User: A glutamate sits at the end of a helix in my target, the cytotoxic translational repressor of a toxin-antitoxin stability system from Rhodospirillales. What does the surface around it want from a nanobody?

The target is: MPTVTYRKTPLKVLRRMQPKTARAIRDKVAEITEAPSGQAHGVVKLAGRPGYRVCVGDWRVIFEMDGEALDVLDINTRGGAYKTRKRKRP

The starting nanobody is: QVQLQESGGGLVQPGGSLRLSCAASGSISRILVMGWYRQTPGNQRELVATIFAFGFTTYADSLKGRFTISRENAENTVYLQMNSLKPEDTAIYYCKYILASSGGGYDSYWGQGTQVTVSS

Here is the predicted structure of the unmutated complex.
């Protein structure tokens, strides 16, 4: 049975964001586990490490497939991981 | 109401290769995960590899680089390519499908198994 689990840190992030945004993230993650082959748009395999990312608005969701499960490892803003975005804003 | 049929097992010499196939038939709802497991006498079934609906794959750590899982989208078929086979790979290999159920949740189905024997 495919199970979606959230690690402690991303779960805390979800609890602090606006409810609409948190729902959009949870819905996207569920959609990934249930999407037909070739239709999980926006999912990218991470370079240099195991796992995948998907973007929901300005948020990056980092996850890994292990056995039959999807485990959400991290949720952060795209700006926090990419310095170019900060320097381009102003 | 799903039947899984494995094929491709058999006897092979060490260093050889085999390709296992598992085809699903019957009332096939949305397939979420397909996988291969193996079992030796006296032991639990152990995960070999899984492939998710999007083509994402996982492998048991001990098997990395020798086995490749793949699928045929249009035919509800999953494959396991096994290379550089060793006597320790001797086992019954089972496929498993996880499907979305009509009432929500998930249903799991197992094949009946195919024997792989790597002669020493």
């Amino acid at each position: 049975m495919p199970t979606v689990t959230y690690r402690k840190t991303p779960l805390k992030v979800l609890r602090r964001m606006q409810p609409k945004t948190a729902r959009a993230i949870r819905d996207k993650v569920a959609e990934i586990t249930e999407a037909p082959s070739g239709q999980a748009h926006g999912v990218v395999k991470l370079a240099g490490r195991p796992g995948y990312r998907v973007c929901v608005g300005d948020w990056r969701v980092i996850f890994e497939m292990d056995g039959e499960a999807l485990d959400v490892l991290d949720i952060n803003t795209r700006g926090g991981a990419y310095k170019t975005r900060k320097r381009k804003r102003p | 109401q799903v039947q899984l049929q494995e094929s491709g097992g058999g006897l092979v010499q060490p260093g050889g290769s085999l390709r296992l196939s598992c085809a699903a038939s019957g009332s096939i709802s949305r397939i979420l995960v397909m996988g291969w497991y193996r079992q030796t006498p006296g032991n639990q079934r152990e995960l070999v590899a899984t492939i998710f609906a999007f083509g994402f794959t996982t492998y048991a750590d001990s098997l990395k680089g020798r086995f490749t899982i793949s699928r045929e989208n249009a035919e509800n078929t999953v494959y396991l390519q096994m290379n550089s086979l060793k006597p320790e790979d001797t086992a019954i290999y089972y496929c498993k499908y996880i499907l979305a159920s009509s009432g929500g949740g998930y249903d799991s189905y197992w094949g009946q198994g195919t024997q792989v024997t790597v002669s020493s």

Model: We can compare each mutant with the working design, the best one so far. All structures and outcomes here come from computed predictions of the interface, with no affinity measured. Numbering runs sequentially along each chain, without an antibody scheme, and mutations are always in the binder.

User: What does F56I in CDR2 do?

Model: The starting design has no reliable pose, so F56 has no assignable partners. The mutant ranks about the same and is just as hard to place. F56 stays.

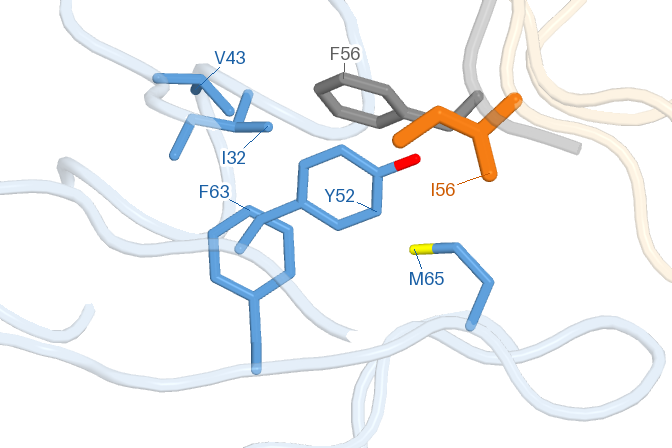
F56I near target I32, V43, Y52, F63 and M65, with the old side chain gray, the new one orange and target residues blue. Throughout, dashed lines are the polar contacts of just the one model drawn; the text counts only contacts that most of the models share.

User: And I98T in CDR3?

Model: The contacts of I98 are likewise unknown. Threonine ranks lower and is dropped, with no dependable structure to explain why.

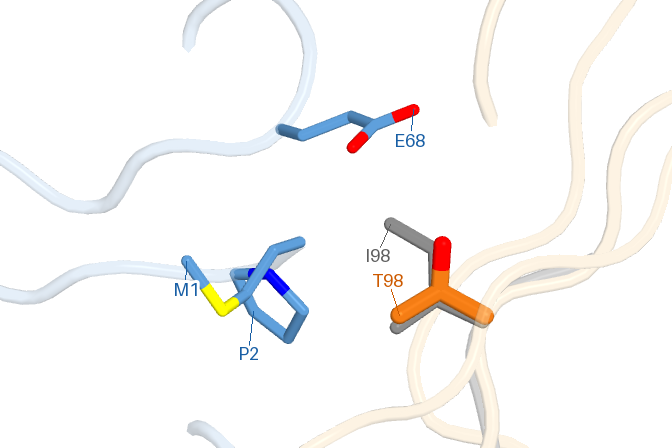
I98T with target M1, P2 and E68.

User: What about V33I in CDR1?

Model: V33 cannot be located against the target either. The ranking is essentially unchanged and the pose remains uncertain, so valine stays.

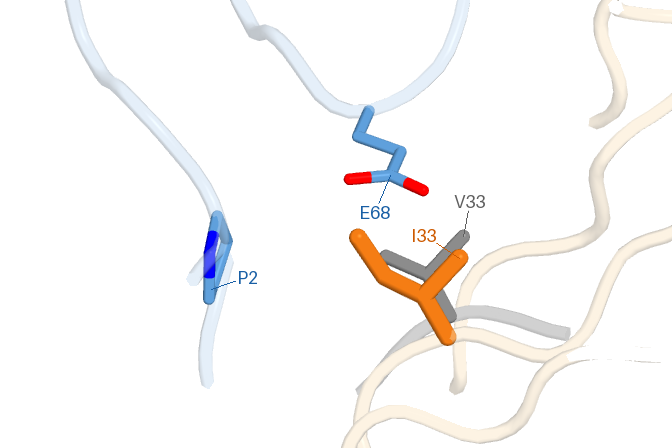
V33I with target P2 and E68.

User: How does A100K in CDR3 fare?

Model: A100 has no known partner. Lysine is predicted to boost binding, and this mutant becomes the working design. A credible pose appears, with K100 lying against target E34, the helix-end glutamate, and forming a salt bridge. A long, positive side chain probably anchors the binder by reaching a charge that alanine cannot.

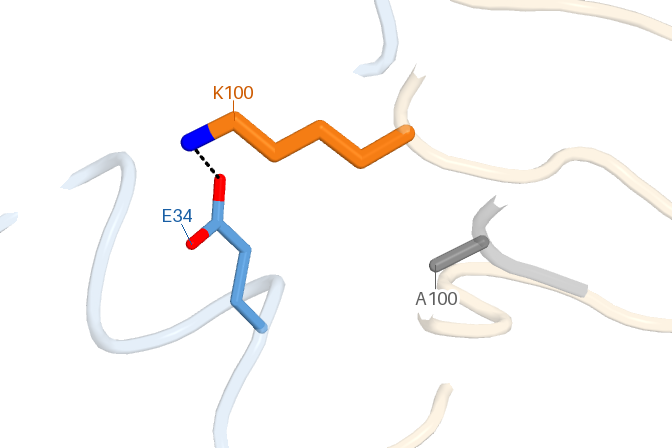
A100K with target E34.

User: What happens with K100H?

Model: This replaces the lysine paired with target E34. The modelled interaction gets weaker, and the pose becomes uncertain again. Histidine is shorter and mostly neutral, so it likely cannot sustain the salt bridge. K100 stays.

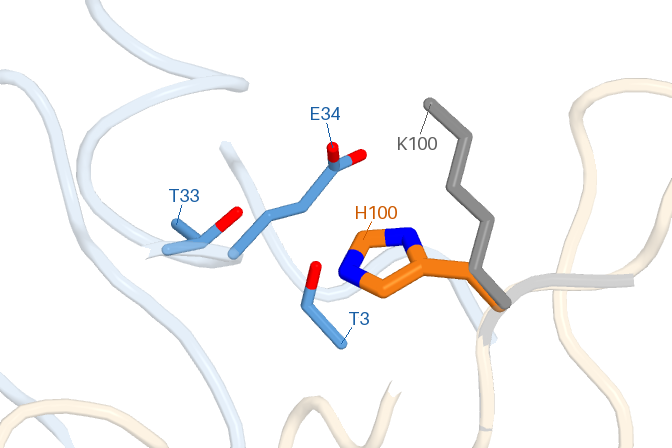
K100H overlaid on the earlier pose, with target T3, T33 and E34.

User: And L32K together with Y106I?

Model: L32 in CDR1 rests against target E34, while Y106 in CDR3 touches target P2 and T3. The pair ranks far lower, cannot be placed reliably and is discarded. Either mutation could disrupt packing, and their effects cannot be separated.

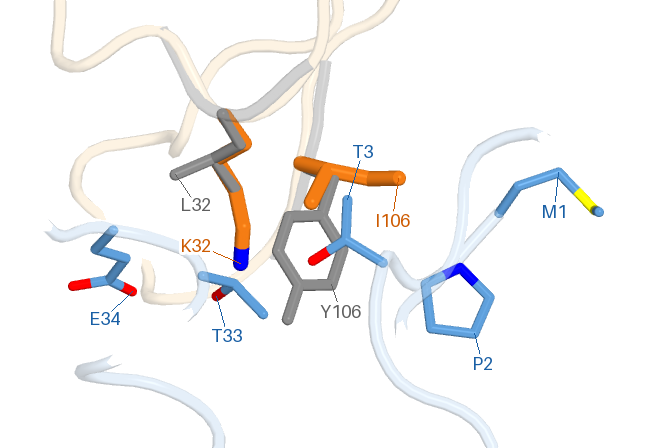
L32K and Y106I overlaid on the earlier pose, with target M1, P2, T3, T33 and E34.

User: What does I98H do?

Model: I98 leans on target E68, in a loop. Histidine leaves the ranking about level, so isoleucine stays. H98 keeps that contact and adds a hydrogen bond to E68, while binder F54 loses touch with target T33. The gain and loss may cancel.

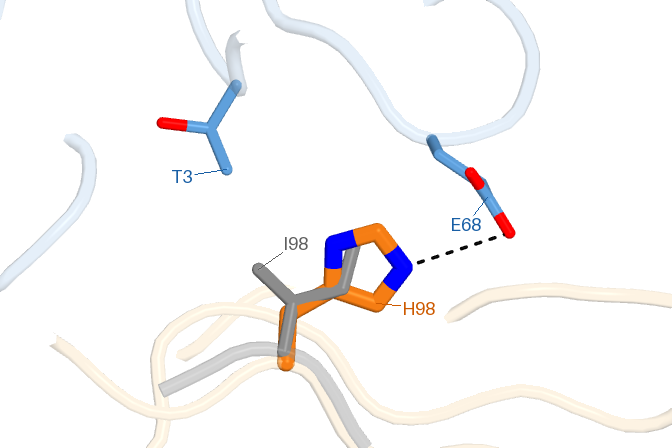
I98H with target T3 and E68.

User: How about F52W in CDR2?

Model: F52 sits against target M65, E68 and A69. With tryptophan the modelled interaction gets stronger, and the mutation is carried forward. W52 retains those partners, reaches target P2 and T33, and hydrogen-bonds to the backbone of target G67. Binder F54 also gains target A35, and binder I98 gains target M1 and P2. The larger ring probably fills the space better, and its NH offers a donor that phenylalanine lacks.

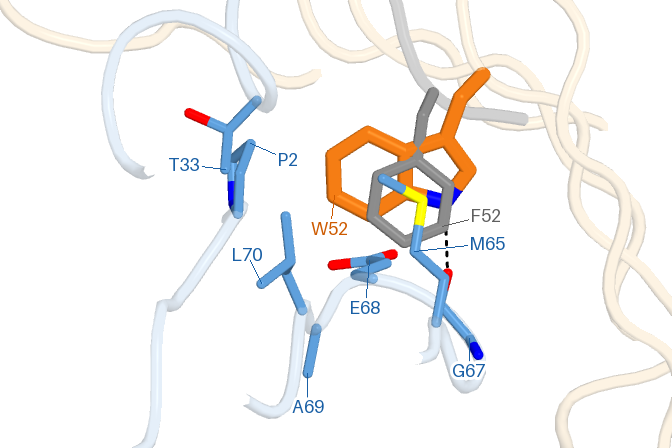
F52W with target P2, T33, M65, G67, E68 and A69.

User: What if R30M and I98T are combined?

Model: R30 in CDR1 hydrogen-bonds to the backbone of target E34, and I98 now touches target M1, P2 and E68. The combination is expected to hurt greatly, leaves no trustworthy pose and is dropped. I98T alone ranks lower in the starting design, so it may contribute here, but the share of R30M is unknown.

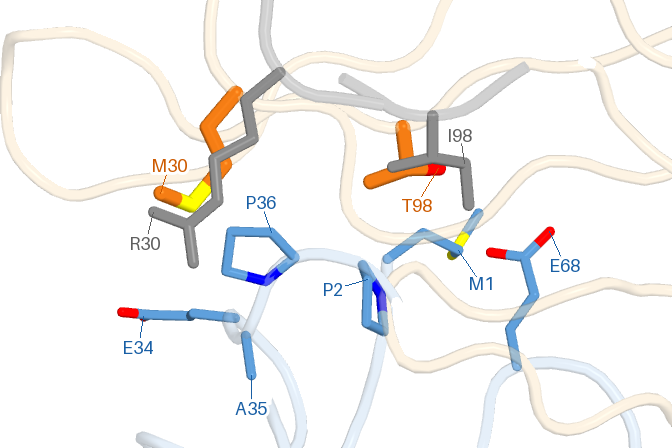
R30M and I98T with target M1, P2, E34 and E68.

User: What does F56I do in the current working design?

Model: F56 now lies against target Y52 and M65, both in strands. The mutant ranks higher and becomes the working design. I56 touches the same residues, so the contacts alone do not explain the gain. Since this mutation is neutral in the starting design, its value may depend on an interface already being in place.

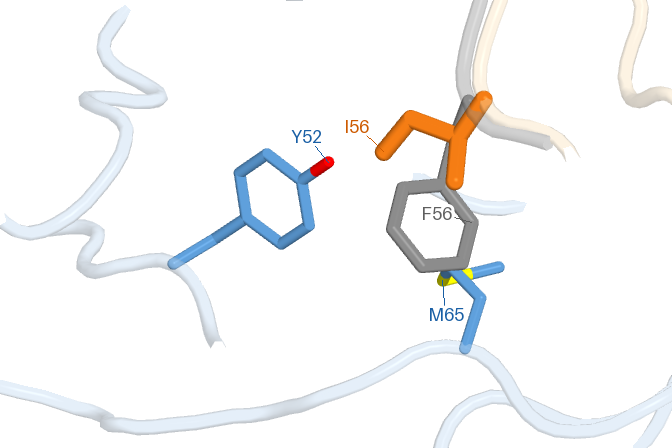
F56I with target Y52 and M65.

User: And F54I, in the same loop?

Model: F54 contacts target I32, A35, A40 and M65. Isoleucine is expected to help, and it is kept. Of those partners, I54 retains only A35. A smaller hydrophobic side chain may let the loop settle more comfortably, despite touching less.

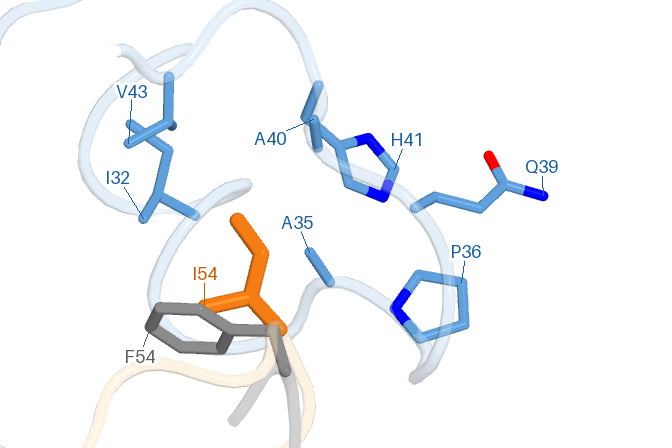
F54I with target I32, A35, A40, H41 and V43.

User: What about R30H with I54T?

Model: R30 bonds to the backbone of target E34, and I54 rests on target A35. Together the mutations are predicted to diminish binding sharply, and neither is kept. No reliable pose remains. Shorter reach at position 30 or added polarity at 54 could each be responsible.

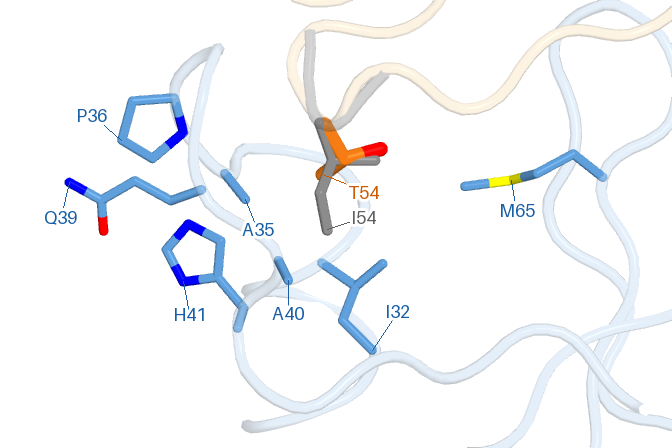
I54T overlaid on the earlier pose, with target I32, A35, P36, A40 and H41.

User: How does W52L fare?

Model: W52 spans target P2, T33, M65, E68 and A69 and bonds to the G67 backbone. Leucine ranks far lower, with no settled pose, so tryptophan stays. Like phenylalanine, leucine is smaller and has no side-chain donor, which suggests that breadth, the hydrogen bond or both matter here.

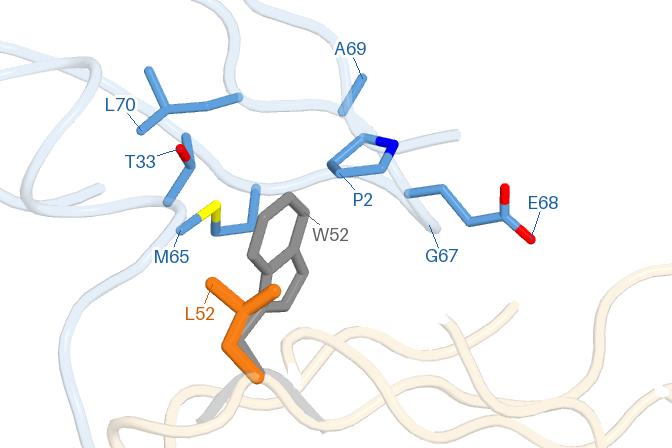
W52L overlaid on the earlier pose, with target P2, T33, M65, G67, E68 and A69.

User: And I98W?

Model: I98 fits against target M1, P2 and E68. The modelled interaction gets much weaker, and the binder can no longer be placed with confidence. Tryptophan is probably too bulky for this spot, so I98 remains.

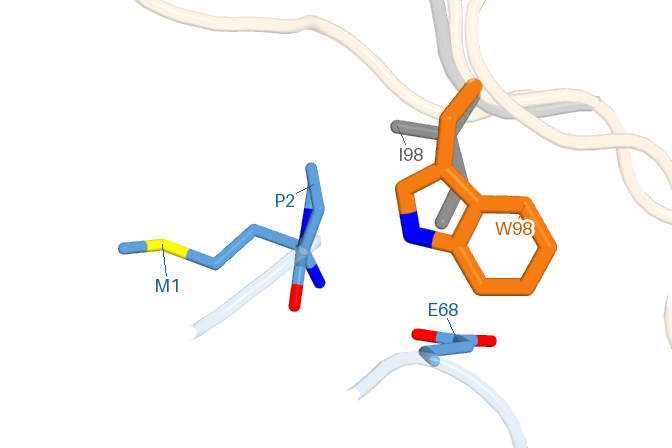
I98W overlaid on the earlier pose, with target M1, P2 and E68.

User: What does Y106L do?

Model: Y106 now touches target M1 and P2 and hydrogen-bonds to target E34. Leucine is expected to hurt and is not adopted. L106 keeps the packing but loses the bond, and binder L47 loses target G67. Meanwhile, binder R30 gains contact with target E34, and binder I54 gains target V43 and a backbone hydrogen bond with target A35. These mixed changes give no clear cause.

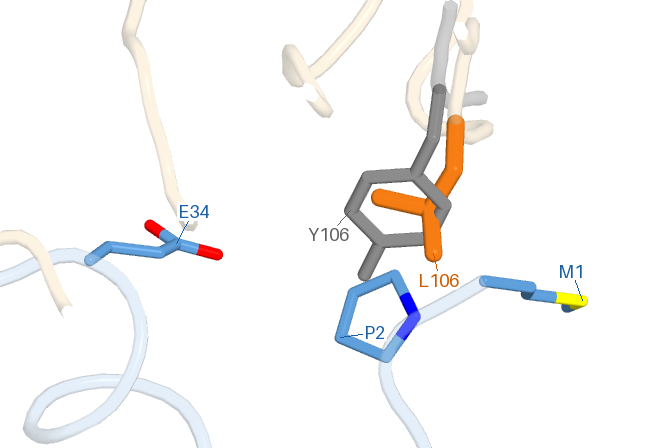
Y106L with target M1, P2 and E34.

User: And M34Q together with Y106S?

Model: Binder M34 in CDR1 has no consistent target contact, while Y106 meets target M1, P2 and E34. This pair ranks higher, and both mutations are carried forward. Q34 also lacks a steady partner, and S106 only grazes M1 and P2. Binder I54 gains target V43 and the backbone bond with target A35, but it does so in the lower-ranking Y106L mutant too. The contacts therefore leave the gain unexplained, and neither mutation can take the credit alone.

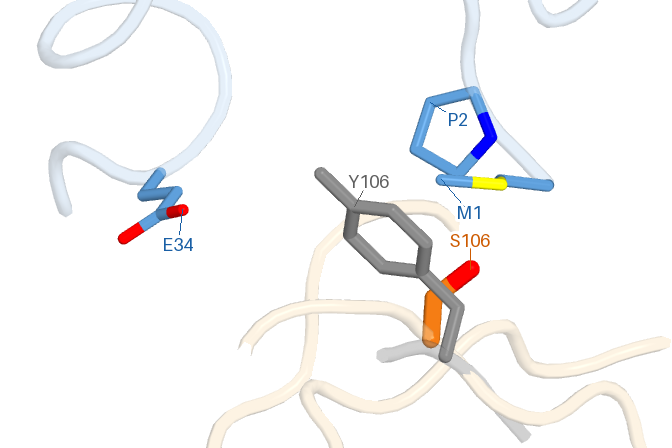
Y106S with target M1, P2 and E34.

User: Which design comes out best overall?

Model: The one carrying M34Q, F52W, F54I, F56I, A100K and Y106S. It ranks far higher than the start and has a confidently predicted interface.

Its sequence is: QVQLQESGGGLVQPGGSLRLSCAASGSISRILVQGWYRQTPGNQRELVATIWAIGITTYADSLKGRFTISRENAENTVYLQMNSLKPEDTAIYYCKYILKSSGGGSDSYWGQGTQVTVSS

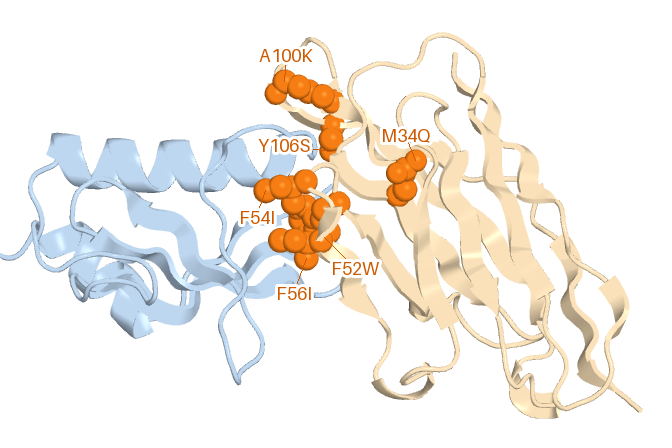
The final complex, with the target pale blue, the binder pale orange and side chains that differ from the start as orange spheres.

User: So what does this target want from a binder?

Model: The predictions favor positive charges facing the target's glutamates. Binder K100 pairs with target E34, with binder L32 packed alongside. Binder K96 pairs with target E68, which also takes a hydrogen bond from framework Y37, though neither binder position is tested by mutation.

In CDR2, they favor tryptophan at 52, for broad packing and a bond to the target G67 backbone, and isoleucine over phenylalanine at 54 and 56. I54 meets target A35, H41 and V43, while I56 meets target Y52 and M65. Binder T50 and T58 also bond to the G67 backbone, and binder A53 and I54 pair backbone to backbone with target S37 and A35.

Position 98 suits a medium-sized side chain, isoleucine or possibly histidine, and serine at 106 is supported only alongside Q34. The predictions argue against histidine at 100, leucine at 52 or 106, and threonine or tryptophan at 98. They also disfavor the paired mutations involving R30 or L32, though the cost of changing either alone is unknown.